Researcher: The target is an archaeal winged helix-turn-helix transcriptional regulator.

Target sequence: MSIDGVIRYSDCLINIVMVADAGCENMVTDKVKRELEMLKRHLIILKHVMENEPIGILKLAEETGIPSHKVRYSLRVLEQEGLIAASAPGAVTTERTEAFLRDLDIAIDGLQETVRGLKEIKLER

Starting minibinder: GEEEEFERELERDVEWNGEYGREAAAMAEVARTGSEEALEAARREIAKKLSPEQVELVLAVLRELMRARSVRERRRYFFAAVDLFLEFIRRNQ

A model of the two together, with the target as the first chain:
Amino acid sequence: MSIDGVIRYSDCLINIVMVADAGCENMVTDKVKRELEMLKRHLIILKHVMENEPIGILKLAEETGIPSHKVRYSLRVLEQEGLIAASAPGAVTTERTEAFLRDLDIAIDGLQETVRGLKEIKLER
Amino acid sequence: GEEEEFERELERDVEWNGEYGREAAAMAEVARTGSEEALEAARREIAKKLSPEQVELVLAVLRELMRARSVRERRRYFFAAVDLFLEFIRRNQ
């Protein structure tokens, strides 16, 4: 599955959590939703770096619609994971990016199964 | 500690700004030195691409950076200045 497909799956997972909490927010599901939103943002930025490297913060913000401060934060996270590096003309991917993409598909499938399992827990009277 | 980590962040941001690295570097020097000389150098760099009104707004943030007393506040004002500069660049395009 391509990184575009993984981004689409992440959006689907976020929407599933939102439907479960329609009309009322709660702290348990809100935290999970925020973490999925952050993952989605990181993957969107990684995708654009892969496609346009080397690329700077302003161009990333323009291409993605993500504010520059959030782009910067995602670049820091991606660098900490070894998926991008700094270079004089901008952000670039690393050798670890290909291995990450291979494993990402499996990781996202696991998240999907976990979320699906939540709906099978009966909390009704 | 905090100061060494901030220095690394400054260096990273200069590189991650790509074609605006020169302007980011001038603003980073304000963060490093707090000097009026660095502020004036930053003015000259950003004025190449921003209107006088936009320049003064970015410089106002850089002056708050110069007044800041903690690494945390200096970090906050530095990134605010760079992000404001980038927003003006976006609007001028």
């Amino acid at each position: 599955m391509s990184i575009d497909g993984v981004i689409r799956y992440s959006d689907c997972l976020i929407n599933i959590v939102m439907v479960a909490d329609a009309g009322c927010e709660n702290m348990v599901t809100d935290k999970v939703k925020r973490e999925l939103e952050m993952l989605k943002r990181h993957l969107i930025i990684l995708k654009h770096v892969m496609e346009n490297e080397p690329i700077g913060i302003l161009k990333l913000a323009e291409e993605t619609g993500i504010p520059s401060h959030k782009v910067r934060y995602s670049l820091r996270v991606l660098e900490q994971e070894g998926l991008i590096a700094a270079s004089a003309p901008g952000a670039v991917t690393t050798e670890r990016t290909e291995a990450f993409l291979r494993d990402l598909d499996i990781a996202i499938d696991g998240l999907q199964e976990t979320v699906r399992g939540l709906k099978e827990i009966k909390l009704e009277r | 500690g905090e100061e060494e980590e901030f220095e690394r962040e400054l260096e990273r941001d200069v590189e991650w700004n790509g074609e605006y690295g020169r302007e980011a570097a001038a603003m980073a020097e304000v963060a490093r030195t707090g000097s009026e000389e660095a502020l004036e150098a930053a003015r000259r760099e950003i004025a190449k691409k921003l209107s006088p009104e936009q320049v003064e707004l970015v410089l106002a943030v850089l002056r708050e950076l110069m007044r800041a007393r903690s690494v945390r506040e200096r970090r906050r004002y530095f990134f605010a200045a760079v992000d404001l500069f980038l927003e003006f660049i976006r609007r001028n395009q």

Modeller: All the structures and binding outcomes here come from computation, not from measurement.

Researcher: The first edit is N17D, in the binder's first helix, where N17 only grazes the target's G56 and I57. How does it fare?

Modeller: It ranks worse than the starting design, which remains our template, the best design so far. D17 forms a salt bridge with target R72. The binder's D13 and D83 already pair with that arginine, so another carboxylate may crowd like charges together.

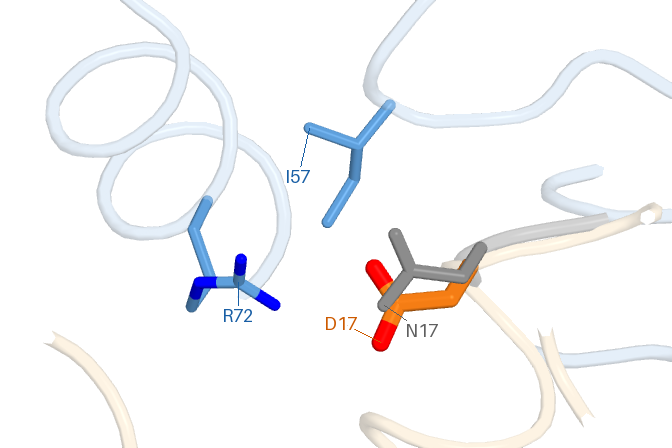
N17D near target I57 and R72, with the old side chain gray, the new one orange and target residues blue. Here and below, any dashes link polar atoms that lie close in one sampled model; the text goes by what most predictions agree on, which may be fewer bonds.

Researcher: What about F79D with Q93N? F79, in the binder's fifth helix, rests on target R72 and R76, while the terminal Q93 brushes L58 and E62.

Modeller: Predicted affinity falls. The binder shifts, with D79 meeting target H69 and forming a salt bridge with R72, and N93 hydrogen-bonding to E62. Binder E15 leaves target A86 and S87. The new polar contacts may not repay the lost packing, though neither edit can be singled out.

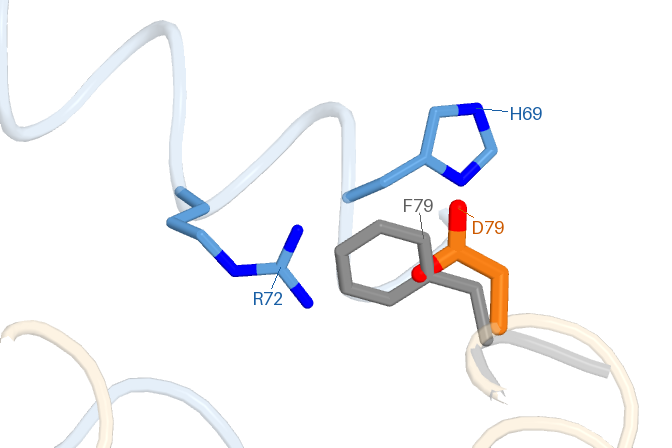
F79D with target H69 and R72, the old binder laid onto the new pose.

Researcher: G18F puts a ring in the loop after the first helix. The glycine lightly touches target G56, A88, P89 and G90.

Modeller: This is predicted to impair binding. F18 packs against target I55, G56, P89 and G90, but binder E15 loses A88 and its backbone hydrogen bond to G90, and W16 loses I84. The ring probably pushes its neighbours out of place.

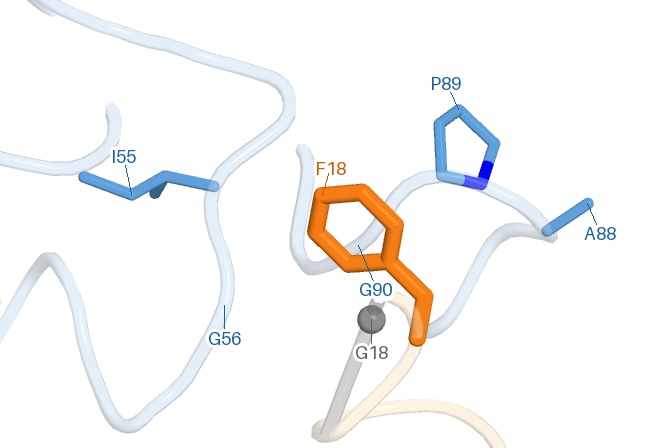
G18F among target I55, G56, A88, P89 and G90.

Researcher: And F79L alone, replacing the ring that lies on the target's R72 and R76?

Modeller: The design ranks worse. L79 keeps R72 but not R76. A flat aromatic face can lie along an arginine and interact with its charge, which a branched aliphatic side chain does less well.

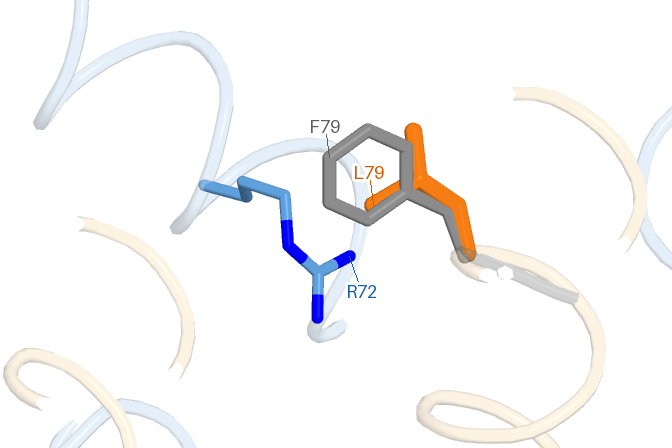
F79L beside target R72.

Researcher: Next is E15L, in the first helix. E15 packs against target A86, S87 and A88, and its backbone hydrogen-bonds to G90.

Modeller: Predicted affinity rises, and this becomes the template. L15 keeps the same contacts, so they alone don't explain the gain. Possibly a carboxylate is unwelcome against this uncharged stretch of strand and loop. Elsewhere, binder F79 loses target R76, and binder R12 comes close to that arginine.

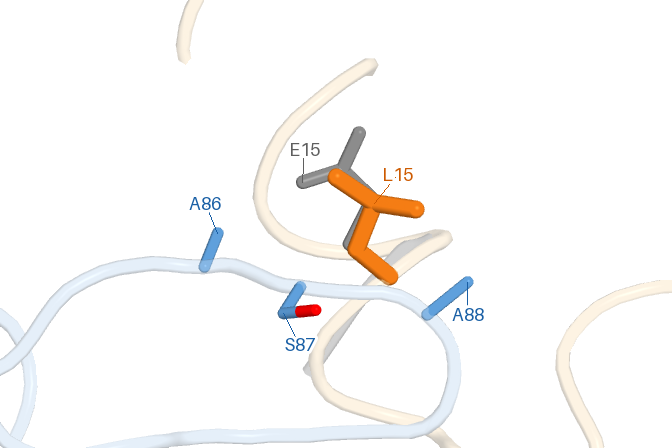
E15L against target A86, S87 and A88.

Researcher: What do F79H and L86I do together? In the template's fifth helix, F79 lies on target R72 and L86 on L58.

Modeller: They are expected to reduce affinity sharply. H79 touches H69 and hydrogen-bonds to R72, while I86 reaches L58, A61 and E62. The binder shifts, pulling L15 off target S87 and A88 and R12 off its packing against E79. The reshaped fifth helix seems to unseat the first, but either edit could be responsible.

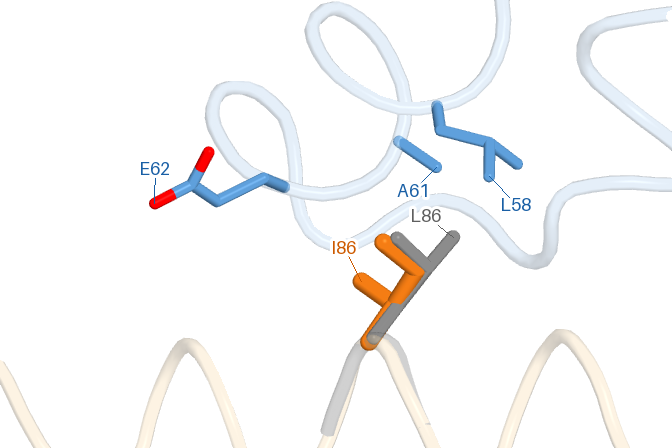
L86I with target L58, A61 and E62, the old binder laid onto the new pose.

Researcher: Now E9K with Q93A. E9, in the first helix, has no steady target contact in this template, and Q93 just skims target L58 and E62.

Modeller: That design ranks far worse, and no reliable pose emerges. E9 pairs with target R76 in the starting design, so a lysine there might be repelled, but the two edits aren't separated.

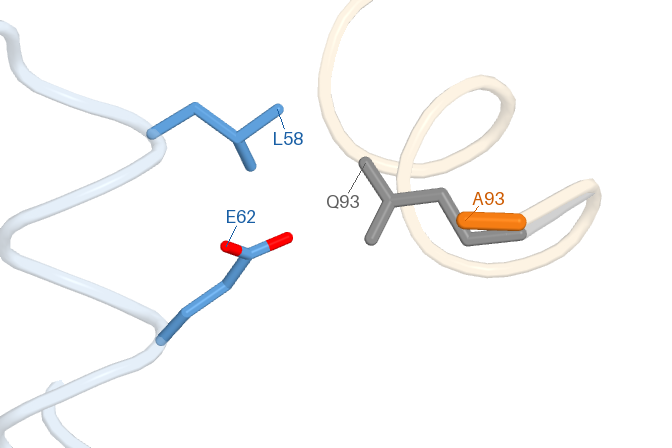
Q93A near target L58 and E62, the variant laid onto the template's pose.

Researcher: How about L86Y and I89V, where both original residues pack against the target's L58?

Modeller: Predicted affinity falls steeply. Y86 sits on I57 instead, while V89 stays on L58. Binder L15 loses target A88 and the G90 hydrogen bond, and W16 loses I84. Enlarging one side chain and shortening the other may spoil a close hydrophobic fit.

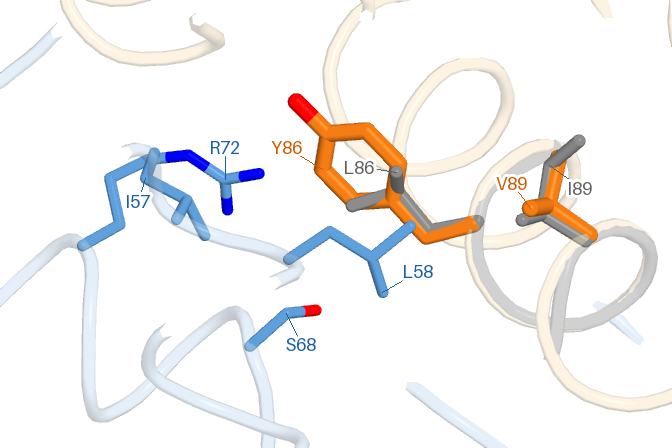
L86Y and I89V with target I57, L58, S68 and R72.

Researcher: Take D13Q with W16F, both in the first helix. D13 has a salt bridge with target R72. W16 nestles among I57, L75, R76, E79, I84, A86 and A91, with a backbone hydrogen bond to I57.

Modeller: The pair is predicted to impair binding severely. Q13 still touches R72 but cannot form the salt bridge, and F16 keeps the tryptophan's contacts except R76. Binder R12 also loses packing on E79, and L15 its bond to G90. The missing charge is a plausible cause, though it isn't tested alone.

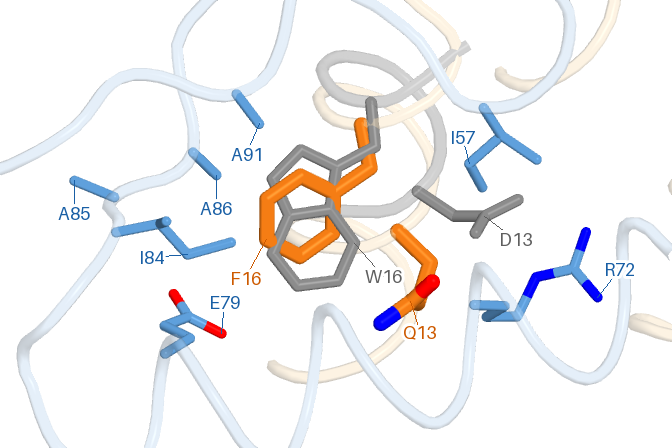
W16F and D13Q with target I57, R72, E79, I84, A85, A86 and A91.

Researcher: What of I89F and R90V, in the fifth helix? I89 packs on target L58, and R90 barely reaches L58 and E62.

Modeller: Together they rank far worse. F89 stays on L58 and V90 packs against L58 and E62, yet binder L15 loses its bond to G90 and W16 loses I84. The bulkier ring may lever the binder out of position, or valine may suit the helix poorly.

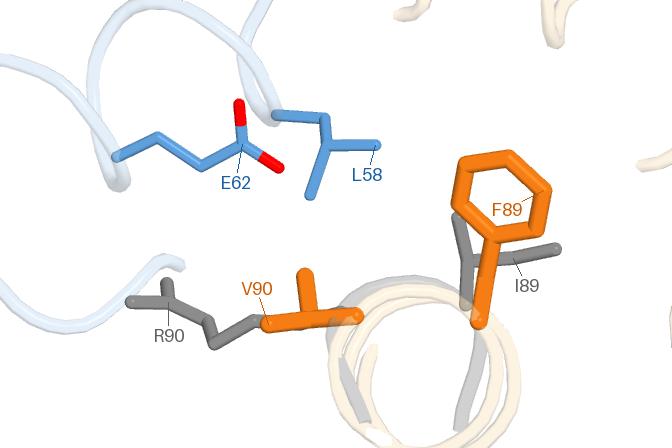
R90V and I89F beside target L58 and E62.

Researcher: D83S is a single edit in the same helix. D83 hydrogen-bonds to target S68, touches H69 and forms a salt bridge with R72.

Modeller: Predicted affinity falls a long way. S83 offers only a hydrogen bond to R72. Serine is short and neutral, so it apparently cannot replace a carboxylate that links S68 to the arginine.

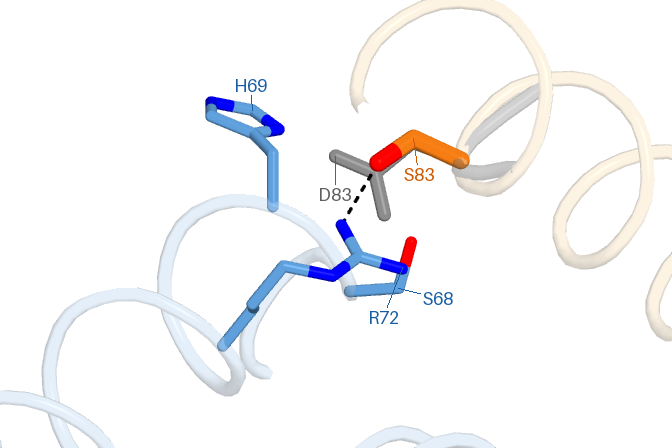
D83S with target S68, H69 and R72.

Researcher: And F79E, putting an acid where the ring lies on target R72?

Modeller: It is expected to reduce affinity. E79 of the binder still packs on R72 and gains a salt bridge with target R76. Every replacement here has appeared in a design that ranks worse, which suggests that the broad phenyl face is worth more than a charge pair.

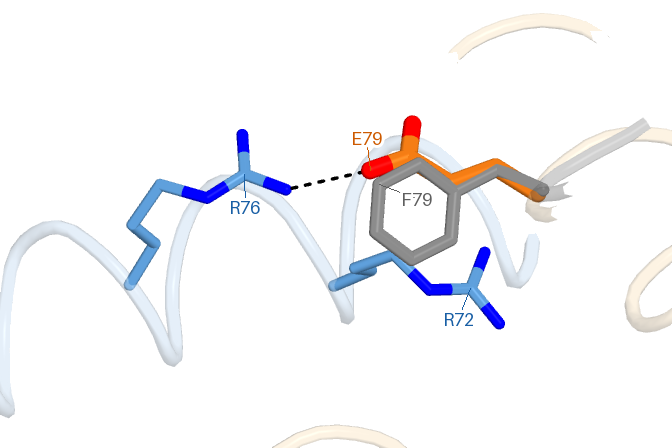
F79E between target R72 and R76.

Researcher: Next come R12N and L86M. R12, in the first helix, forms a salt bridge with target E79 and sits near the like-charged R76. L86 rests on L58.

Modeller: This ranks far worse, with no trustworthy pose to inspect. Asparagine would give up the salt bridge and methionine would alter the fit against L58, and either could matter.

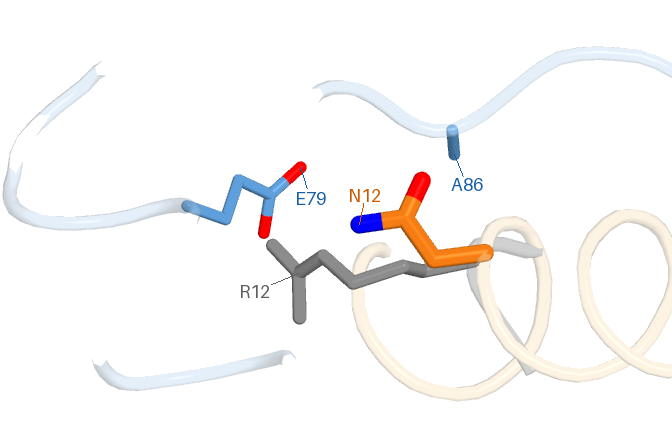
R12N near target E79 and A86, the variant laid onto the template's pose.

Researcher: What about L15K? The leucine lies along target A86, S87 and A88, its backbone bonded to G90.

Modeller: Predicted affinity is about the same, and the template keeps leucine. K15 retains everything except A88. Lysine's long hydrocarbon stem can probably pack much as leucine does, so the earlier gain may owe more to removing glutamate than to adding leucine.

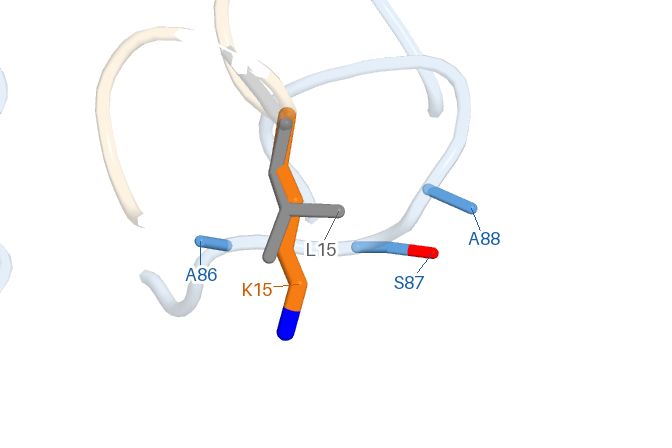
L15K against target A86, S87 and A88.

Researcher: Now W16F with R90M. W16 fills the pocket around target I57, L75 and I84 and also reaches R76, while R90 hardly touches L58 and E62.

Modeller: This is predicted to improve binding, and both edits enter the template. F16 gives up R76 but keeps the pocket and the backbone bond to I57, and M90 packs on L58 and E62. Binder E9 now touches R76, while L15 loses its bond to G90. Methionine may extend the hydrophobic cover over L58, although neither edit can claim the credit alone. Since phenylalanine is tolerated here, D13Q looks the likelier liability in the earlier pairing.

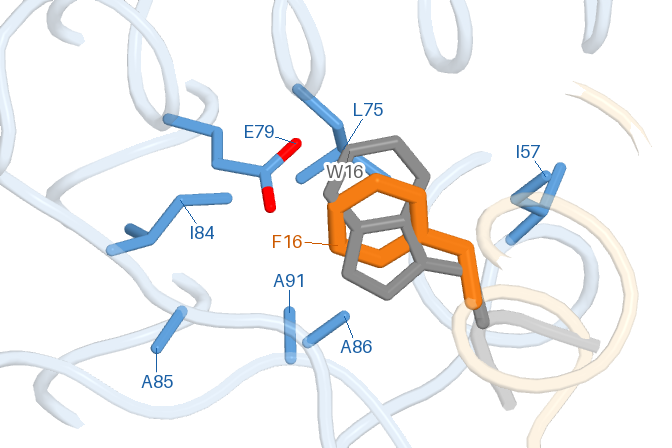
W16F among target I57, L75, E79, I84, A85, A86 and A91.

Researcher: On that template, what happens with D13Q and M90H? D13 pairs with target R72, and M90 lies against L58 and E62.

Modeller: Predicted affinity falls sharply, and the pose becomes too uncertain to read. Both designs containing D13Q rank far worse, which points to the R72 salt bridge, though histidine may add its own cost.

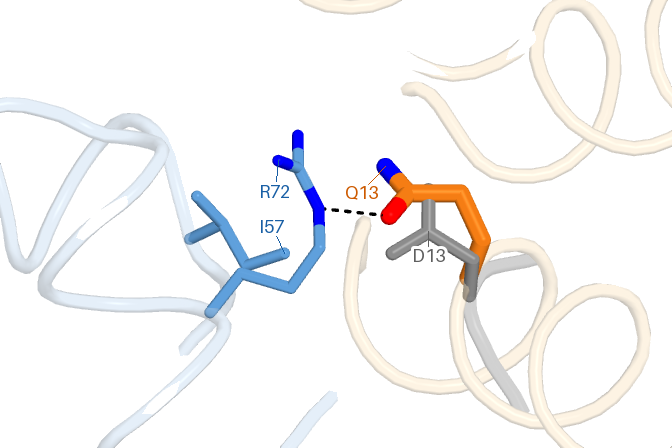
D13Q with target I57 and R72.

Researcher: And R12H with L86A? R12 has its salt bridge with target E79, and L86 now packs on both I57 and L58.

Modeller: These are expected to reduce affinity greatly. H12 scarcely reaches E79, A86 of the binder keeps only L58, and L15 loses target A88. Both side chains are shorter, so the loss could come from the charge pair, the hydrophobic packing or both.

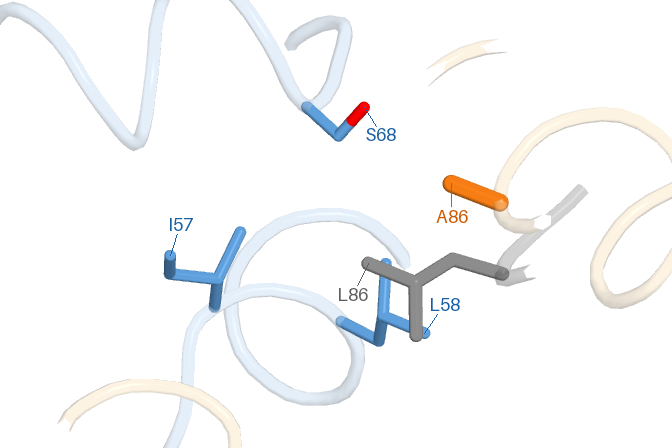
L86A with target I57, L58 and S68.

Researcher: How does N17T do, given that N17 only brushes the target's G56 and I57?

Modeller: It ranks worse. T17 brushes the same residues, so the contacts offer no explanation. A beta-branched side chain may be awkward at the end of this helix.

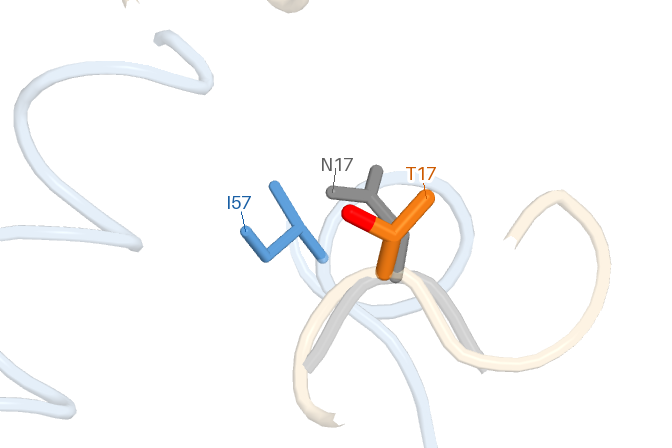
N17T beside target I57.

Researcher: What about Q93M, at the binder's tail, where the glutamine skims target L58 and E62?

Modeller: The ranking is essentially unchanged, so Q93 stays. M93 is just as loosely engaged, probably too peripheral to add useful packing. Binder E9 loses its packing on R76, and M90 its contact with E62.

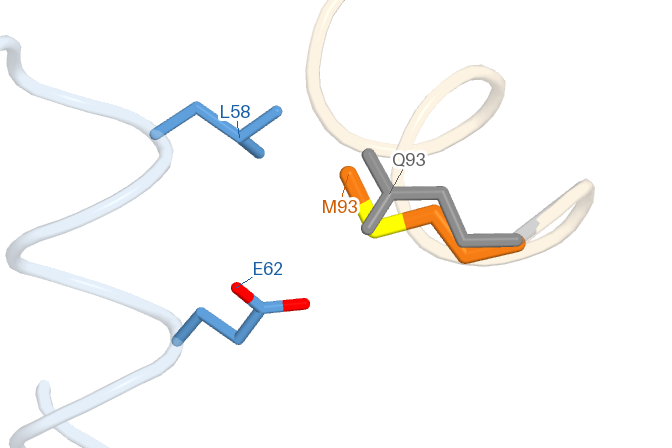
Q93M near target L58 and E62.

Researcher: Which design is best overall?

Modeller: The one carrying E15L, W16F and R90M. It ranks far better than the start, and its interface is predicted with confidence.

Final sequence: GEEEEFERELERDVLFNGEYGREAAAMAEVARTGSEEALEAARREIAKKLSPEQVELVLAVLRELMRARSVRERRRYFFAAVDLFLEFIMRNQ

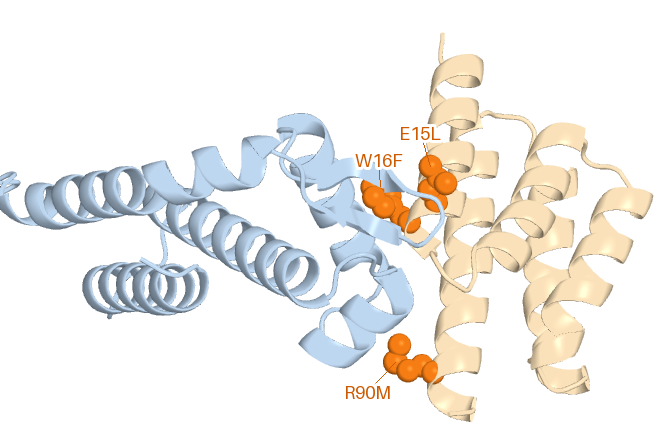
The final complex, with the target pale blue, the binder pale orange and the side chains that differ from the start as orange spheres.

Researcher: So what does this target want from a binder?

Modeller: The predictions favor hydrophobic packing flanked by well-placed charges. An aromatic residue at binder position 16 fills the pocket around target I57, L75 and I84, with its backbone bonded to I57. Binder Y20, L86, I89 and M90 cover target L58, and position 15 lies along the target's A86 and S87, preferring leucine or lysine to glutamate.

For target R72, they favor the binder's D13 and D83 together with the ring of F79. The support is clearest for D83 and F79, which are each edited alone. Binder R12 pairs with target E79, and E5 and E9 with R76, though the evidence on R12 and E9 comes from paired edits and E5 is untested.

They disfavor removing those charge pairs, adding acids at 17 or 79, threonine at 17 and a bulky ring at 18. Every design that alters L86 or I89 also ranks far worse, always alongside another edit. A new salt bridge or extra packing is no guarantee of a predicted gain, especially when it disturbs the fit of positions 15 and 16.